# Side-chain choices in a nanobody against a DUF5678 protein

The target was a bacterial DUF5678 domain-containing protein, possibly one domain of a longer chain, and the binder was a nanobody (VHH).

Target sequence: MVPQQKRKHSDFNWLNKNMHKLQNSYAGKVIAVVNKTVSAGKTALEAYNKSKKLFPFQEPLMSAVPSKDCLLL

Starting nanobody: QVQLVETGGGLVQTGGSLRLSCKASGRTSDIASMGWFRQAPGKERDFVAKILFIGDSTTYADSVKGRFTISRDNASNMVYLLMNNLKPEDTAVYYCAASDHVSLDGNYAGLYDYWGQGTQVTVSS

In silico complex, binder last:
Amino acid sequence: MVPQQKRKHSDFNWLNKNMHKLQNSYAGKVIAVVNKTVSAGKTALEAYNKSKKLFPFQEPLMSAVPSKDCLLL
Amino acid sequence: QVQLVETGGGLVQTGGSLRLSCKASGRTSDIASMGWFRQAPGKERDFVAKILFIGDSTTYADSVKGRFTISRDNASNMVYLLMNNLKPEDTAVYYCAASDHVSLDGNYAGLYDYWGQGTQVTVSS
């Protein structure tokens, strides 16, 4: 694996283990993850741009966080 | 557009205690973590403690574990650093910092978007 793909694989595993913790803070938002560091926004573009301000040369792992209202339907 | 103001610094004897406070104001809704750094004369800023707003998870530098406690009051936008059993080597300017990001592994200054002006803590022998 090239270095950025190895980092993304590690971030994917980290996100899977920790998504339940993110639910309360980020429900209904989009997150960008780089080096186990989360940037959040109302849109994917917003989250991506926040991530790029901190890590301009790394591509974030993008994920939506389900709204708690949707889970109650 | 976030302003951070530290208070609570001062002169204290070895073994004493202080509580630092940091008030965040402005556009605070995106703040995801806050922390404290300190800088002694002629040195770089060193990490002291951070609190992630997810679950109020806290992290401390090894040199302050068991002596310092970071906490927050979400209702007042306040973050605190309770410093017990102070030592002369704790003498520094203490800076409050805030970030729009949550970092599990990162404790360095570059992760923080907003900074206070600092408050002096002096621990006498």
């Amino acid at each position: 694996m090239v270095p950025q793909q190895k980092r993304k694989h590690s971030d994917f595993n980290w996100l899977n283990k920790n998504m339940h913790k993110l639910q309360n803070s980020y429900a209904g938002k989009v997150i960008a993850v780089v080096n186990k560091t989360v940037s959040a926004g109302k849109t994917a573009l917003e989250a991506y741009n926040k991530s790029k301000k901190l890590f301009p040369f790394q591509e974030p792992l993008m994920s939506a966080v389900p709204s708690k209202d949707c889970l109650l339907l | 557009q976030v302003q951070l103001v530290e208070t609570g610094g001062g002169l204290v004897q070895t073994g004493g205690s202080l509580r630092l406070s940091c008030k965040a104001s402005g556009r605070t809704s995106d703040i995801a973590s806050m922390g404290w750094f300190r800088q002694a004369p002629g040195k770089e800023r060193d990490f002291v403690a951070k609190i992630l707003f997810i679950g109020d998870s806290t992290t401390y530098a090894d040199s302050v574990k068991g002596r310092f406690t970071i906490s927050r009051d979400n209702a007042s936008n306040m973050v605190y650093l309770l410093m017990n059993n102070l030592k002369p080597e704790d003498t520094a300017v203490y800076y409050c910092a805030a970030s729009d990001h949550v970092s599990l592994d990162g404790n360095y200054a570059g992760l923080y978007d907003y900074w206070g002006q600092g408050t002096q803590v002096t621990v006498s022998s």

The target's site comprised a strand (T37, V38, S39), helical residues (W14, K21, L22, S25, Y26, K50, L54) and the loop residues K36 and F55. All structures and binding changes here came from a model's predictions of each interface, and none was measured.

Each variant was made from the best design so far, called the parent, and compared with it. Swaps always refer to nanobody residues.

## 1. S103->D

S103, in CDR3, rested against target T37. With aspartate there, predicted binding was reduced. The model could not place the variant reliably, but a charge may be costly to accommodate so close to the target strand. Serine stayed.

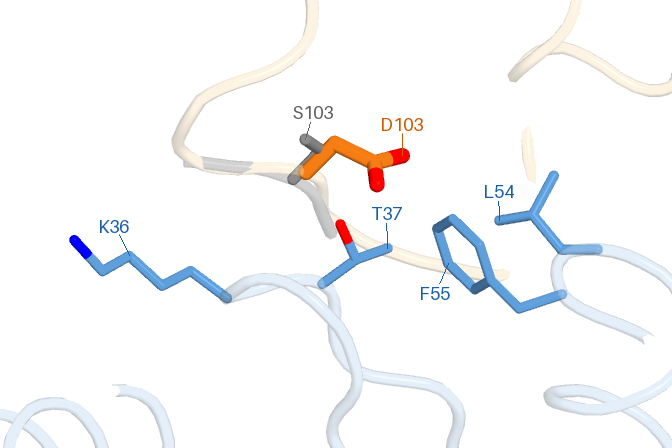
S103->D laid onto the parent's pose near target K36, T37, L54 and F55, with the old side chain gray, the new one orange and target residues blue. Each close-up shows one of several predicted models, with close polar atoms joined by dashes; the text follows the consensus of the predictions, so the two can differ.

## 2. L104->V

The CDR3 residue L104 leaned on target W14. Valine made the nanobody less likely to bind, by the model, and was dropped. No dependable pose emerged; the shorter side chain may have struggled to reach the tryptophan ring.

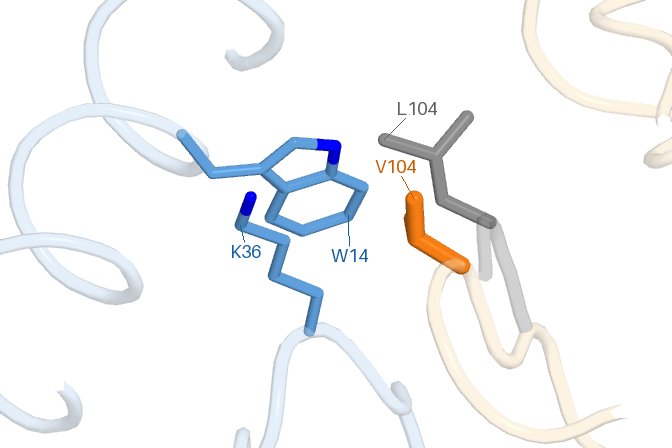
L104->V beside target W14 and K36.

## 3. H101->F

H101, also in CDR3, hydrogen-bonded to target S39 and touched T37, K50 and L54. The calculation disfavored phenylalanine, so histidine remained. The variant's placement was uncertain, but its ring lacks the nitrogens that let histidine form a hydrogen bond, a plausible cost.

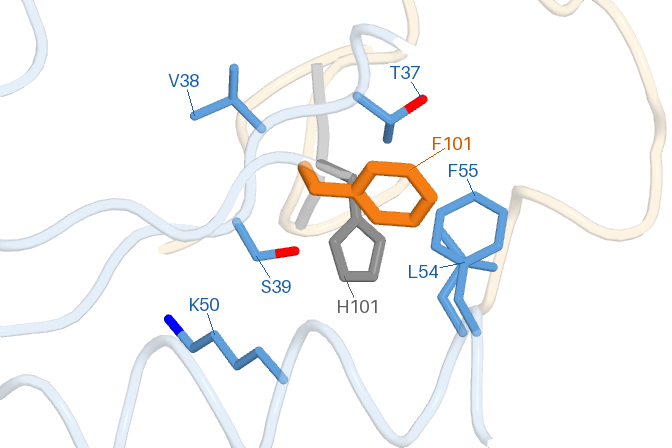
H101->F overlaid on the parent's pose, among target T37, S39, K50 and L54.

## 4. I54->V + V102->A

I54, in CDR2, contacted target S25, while V102 in CDR3 shared a backbone hydrogen bond with target V38. Computed binding went down sharply, and the pair was rejected. Both swaps trimmed hydrophobic side chains, but with no trustworthy pose the contacts offered no explanation, and neither swap could be blamed individually.

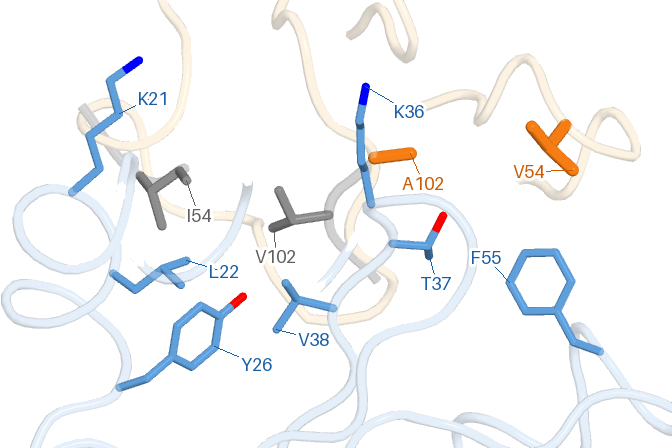
I54->V + V102->A with target L22, Y26, T37 and V38.

## 5. D30->Q

In CDR1, D30 formed a salt bridge with target K50 but also lay near the like charge of target E46. The modelled interaction got weaker with glutamine, and aspartate was kept. Q30 still hydrogen-bonded to K50, suggesting that the lost charge pairing was worth more than any relief from repulsion.

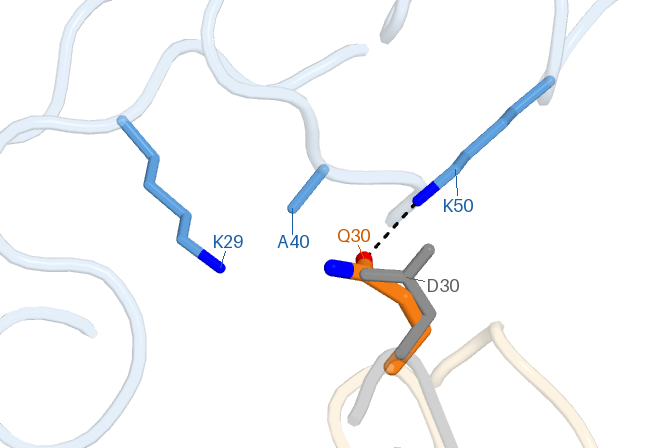
D30->Q near target K29, A40 and K50.

## 6. S103->P

Proline replaced the serine lying against target T37. Predicted binding was greatly reduced, leaving the parent in place. The model settled on no clear arrangement. Proline restricts the backbone and lacks an amide hydrogen, so it may have disturbed the fit of CDR3 along the target strand.

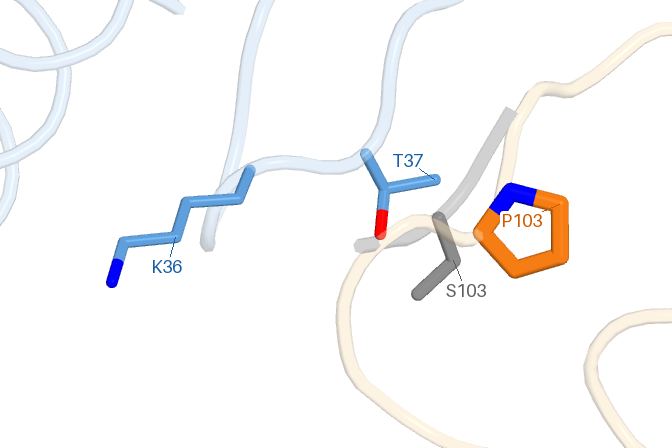
S103->P next to target K36 and T37.

## 7. H101->Y

Tyrosine took the place of the histidine that bonded to target S39. This variant was much less likely to bind, by the model, and was discarded. Its pose was unresolved. Taken with the phenylalanine result, this suggested that larger rings fit poorly here, even with a polar tip.

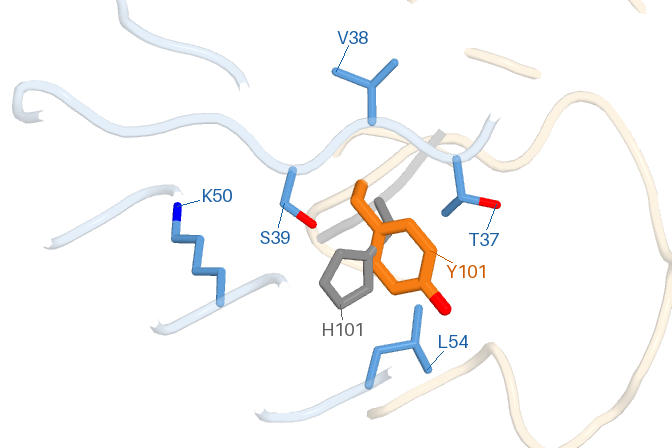
H101->Y laid onto the parent's pose beside target T37, S39, K50 and L54.

## 8. L104->W

The leucine touching target W14 became tryptophan. Computed binding went up, and this variant became the parent. W104 kept the W14 contact and reached target L22, which nanobody I54 now touched too. The broad ring probably covered this hydrophobic patch better than leucine or valine could.

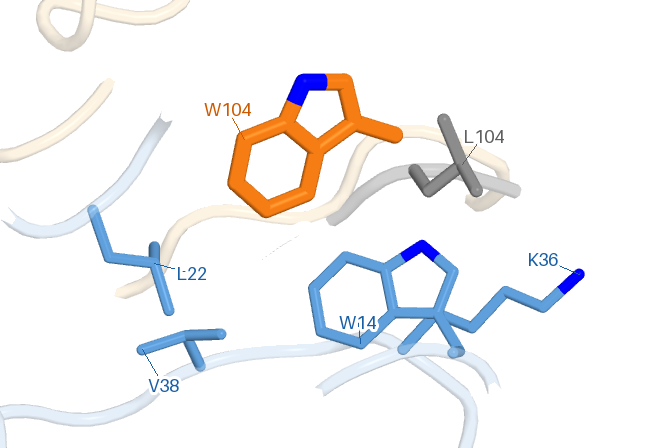
L104->W among target W14, L22, K36 and V38.

## 9. D105->F

In the new parent, D105 of CDR3 made a salt bridge with target K36. Phenylalanine weakened the modelled interaction and was not retained. Its ring lay against K36, but nonpolar contact apparently did not repay the loss of charge attraction.

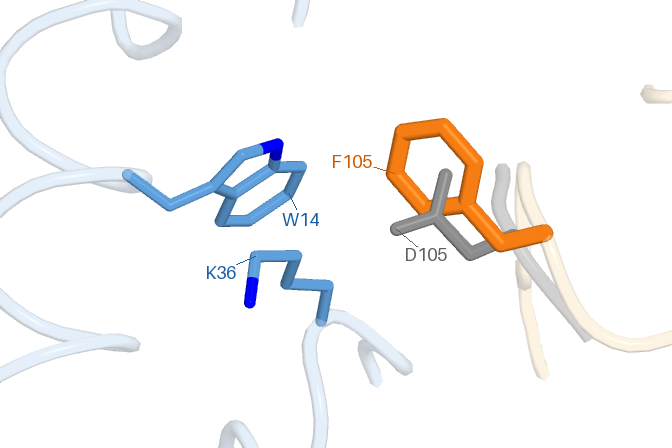
D105->F with target W14 and K36.

## 10. A32->I + S103->E

A32, in CDR1, grazed target Y26, while S103 both touched and hydrogen-bonded to target T37. The pair was strongly disfavored by the calculation and set aside. No reliable complex was predicted. Trouble from glutamate would echo the aspartate result at 103, although added bulk at 32 could also have mattered.

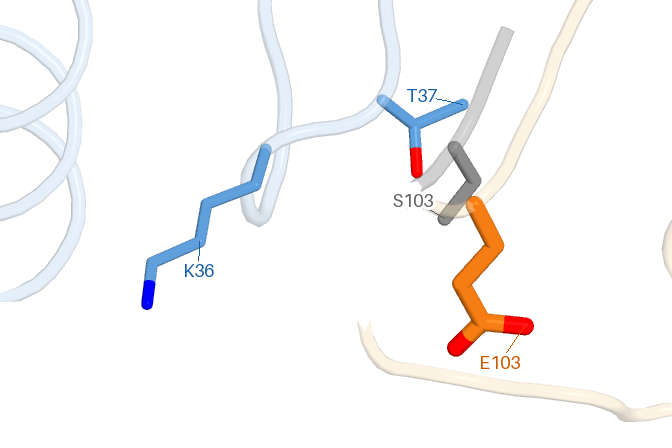
S103->E overlaid on the parent's pose, near target K36 and T37.

## 11. H101->Y + W104->I

H101 bonded to target S39 and sat against K50 and L54; W104 covered target W14 and L22. Computed binding fell steeply, so the parent stood. The variant had no convincing pose. Tyrosine had already been harmful alone, and losing the large ring at 104 may have added to the damage.

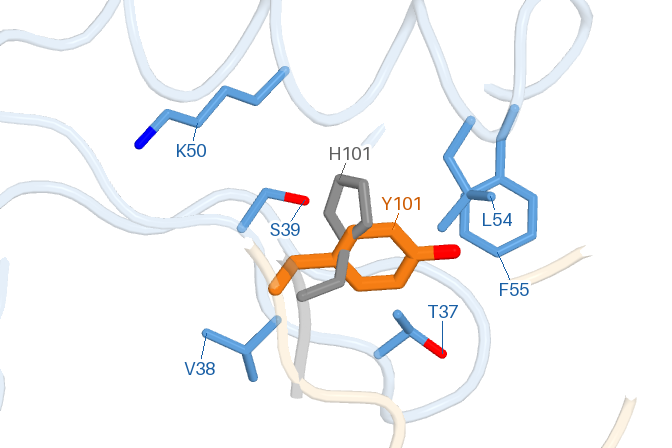
H101->Y superimposed on the parent's pose, with target S39, K50, L54 and F55.

## 12. I54->V + S103->E

Nanobody I54 nestled among target K21, L22, S25 and Y26, and S103 held its hydrogen bond to target T37. The modelled interaction got far weaker, and neither swap advanced. The binding geometry was uncertain. Glutamate at 103 was again a reasonable suspect, though it had not been tested alone.

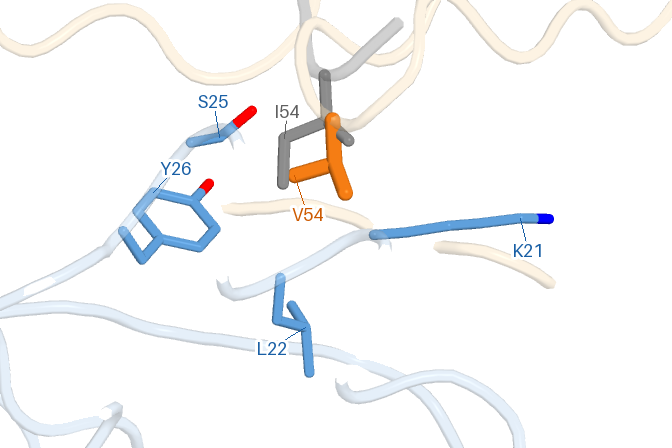
I54->V facing target K21, L22, S25 and Y26.

## 13. W104->L + L111->I

W104 spanned target W14 and L22, while L111 in CDR3 met target L54. Predicted binding was much reduced, and the parent was kept. L104 retained only W14, nanobody I54 lost target L22, and I111 still met target L54. Undoing the tryptophan gain probably explained part of the drop; the contacts did not reveal any share for I111.

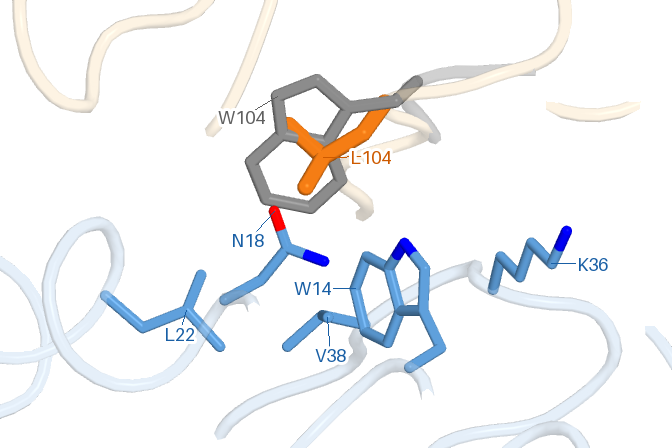
W104->L near target W14, N18, L22 and V38.

## 14. I54->V + D100->E

I54 lay against target K21, L22, S25 and Y26, whereas D100 in CDR3 had no consistent partner on the target. The calculation favored this variant, and both swaps passed into the parent. V54 kept the L22 and Y26 contacts, and E100 brushed target V38 and K50. Glutamate's extra reach may have helped, but such faint contacts explained little, and the credit could not be divided.

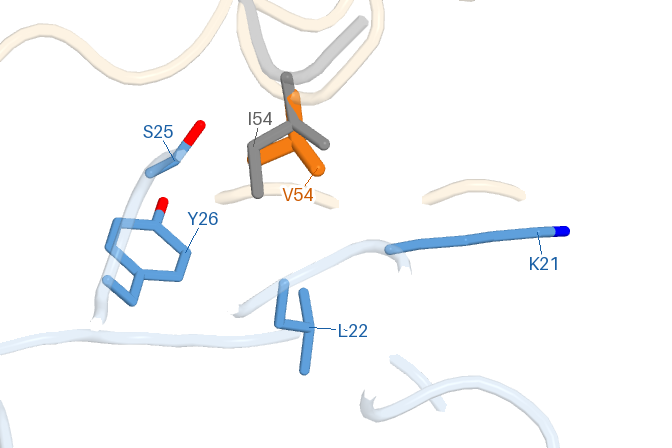
I54->V alongside target K21, L22, S25 and Y26.

## 15. S103->Y

The serine hydrogen-bonded to target T37 was exchanged for tyrosine. By the model, the nanobody became far less likely to bind, so serine remained. Y103 touched target W14, Y26 and V38 in a different binding pose. The ring probably could not fit where serine had, and its new contacts did not make up for the rearrangement.

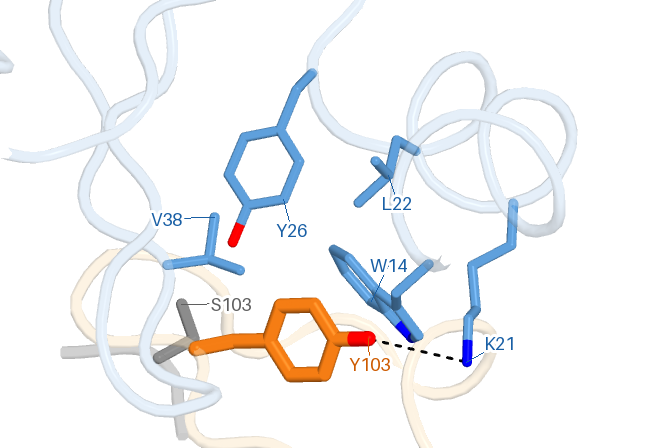
S103->Y with the parent laid onto the new pose, showing target W14, Y26 and V38.

## 16. V102->A

V102 paired with target V38 through a backbone hydrogen bond. Predicted binding was improved with alanine, which was carried forward. The bond survived, while nanobody W104 gained contacts with target K36 and V38 and a backbone hydrogen bond to K36. A smaller side chain may have let CDR3 settle closer to the strand. V54 and A102 had fared badly together in variant 4, before W104 and E100 were present, so their effect appeared to depend on the surrounding sequence.

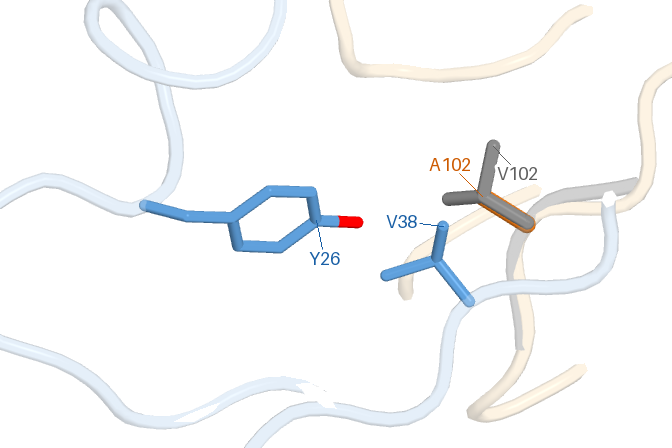
V102->A near target Y26 and V38.

## What this target wants from a binder

Variant 16 was the best design, carrying I54->V + D100->E + V102->A + L104->W. Its predicted binding was greatly improved over the start, and its interface was modelled with confidence.

Final nanobody: QVQLVETGGGLVQTGGSLRLSCKASGRTSDIASMGWFRQAPGKERDFVAKILFVGDSTTYADSVKGRFTISRDNASNMVYLLMNNLKPEDTAVYYCAASEHASWDGNYAGLYDYWGQGTQVTVSS

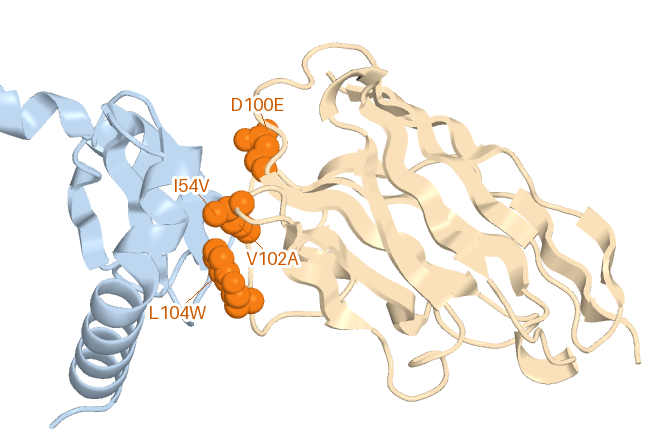
The final complex, with the target pale blue, the nanobody pale orange and side chains that differ from the start as orange spheres.

The predictions favored an interface carried by CDR3, with backbone hydrogen bonds from positions 102 and 104 to target V38 and K36. They preferred compact polar side chains facing the strand, H101 for target S39 and S103 for target T37. Position 104 did best with a large aromatic ring over target W14 and L22, and alanine suited 102 once the other retained swaps were present.

Around this core, the model favored acidic D30 and D105 opposite target K50 and K36. Hydrophobic V54 met target L22 and S25, and L111 met target L54, although the separate contributions of V54, E100 and L111 remained unknown.

The calculations argued against larger rings at 101; acidic, bulky or backbone-restricting residues at 103; smaller aliphatic side chains at 104; and giving up either salt bridge.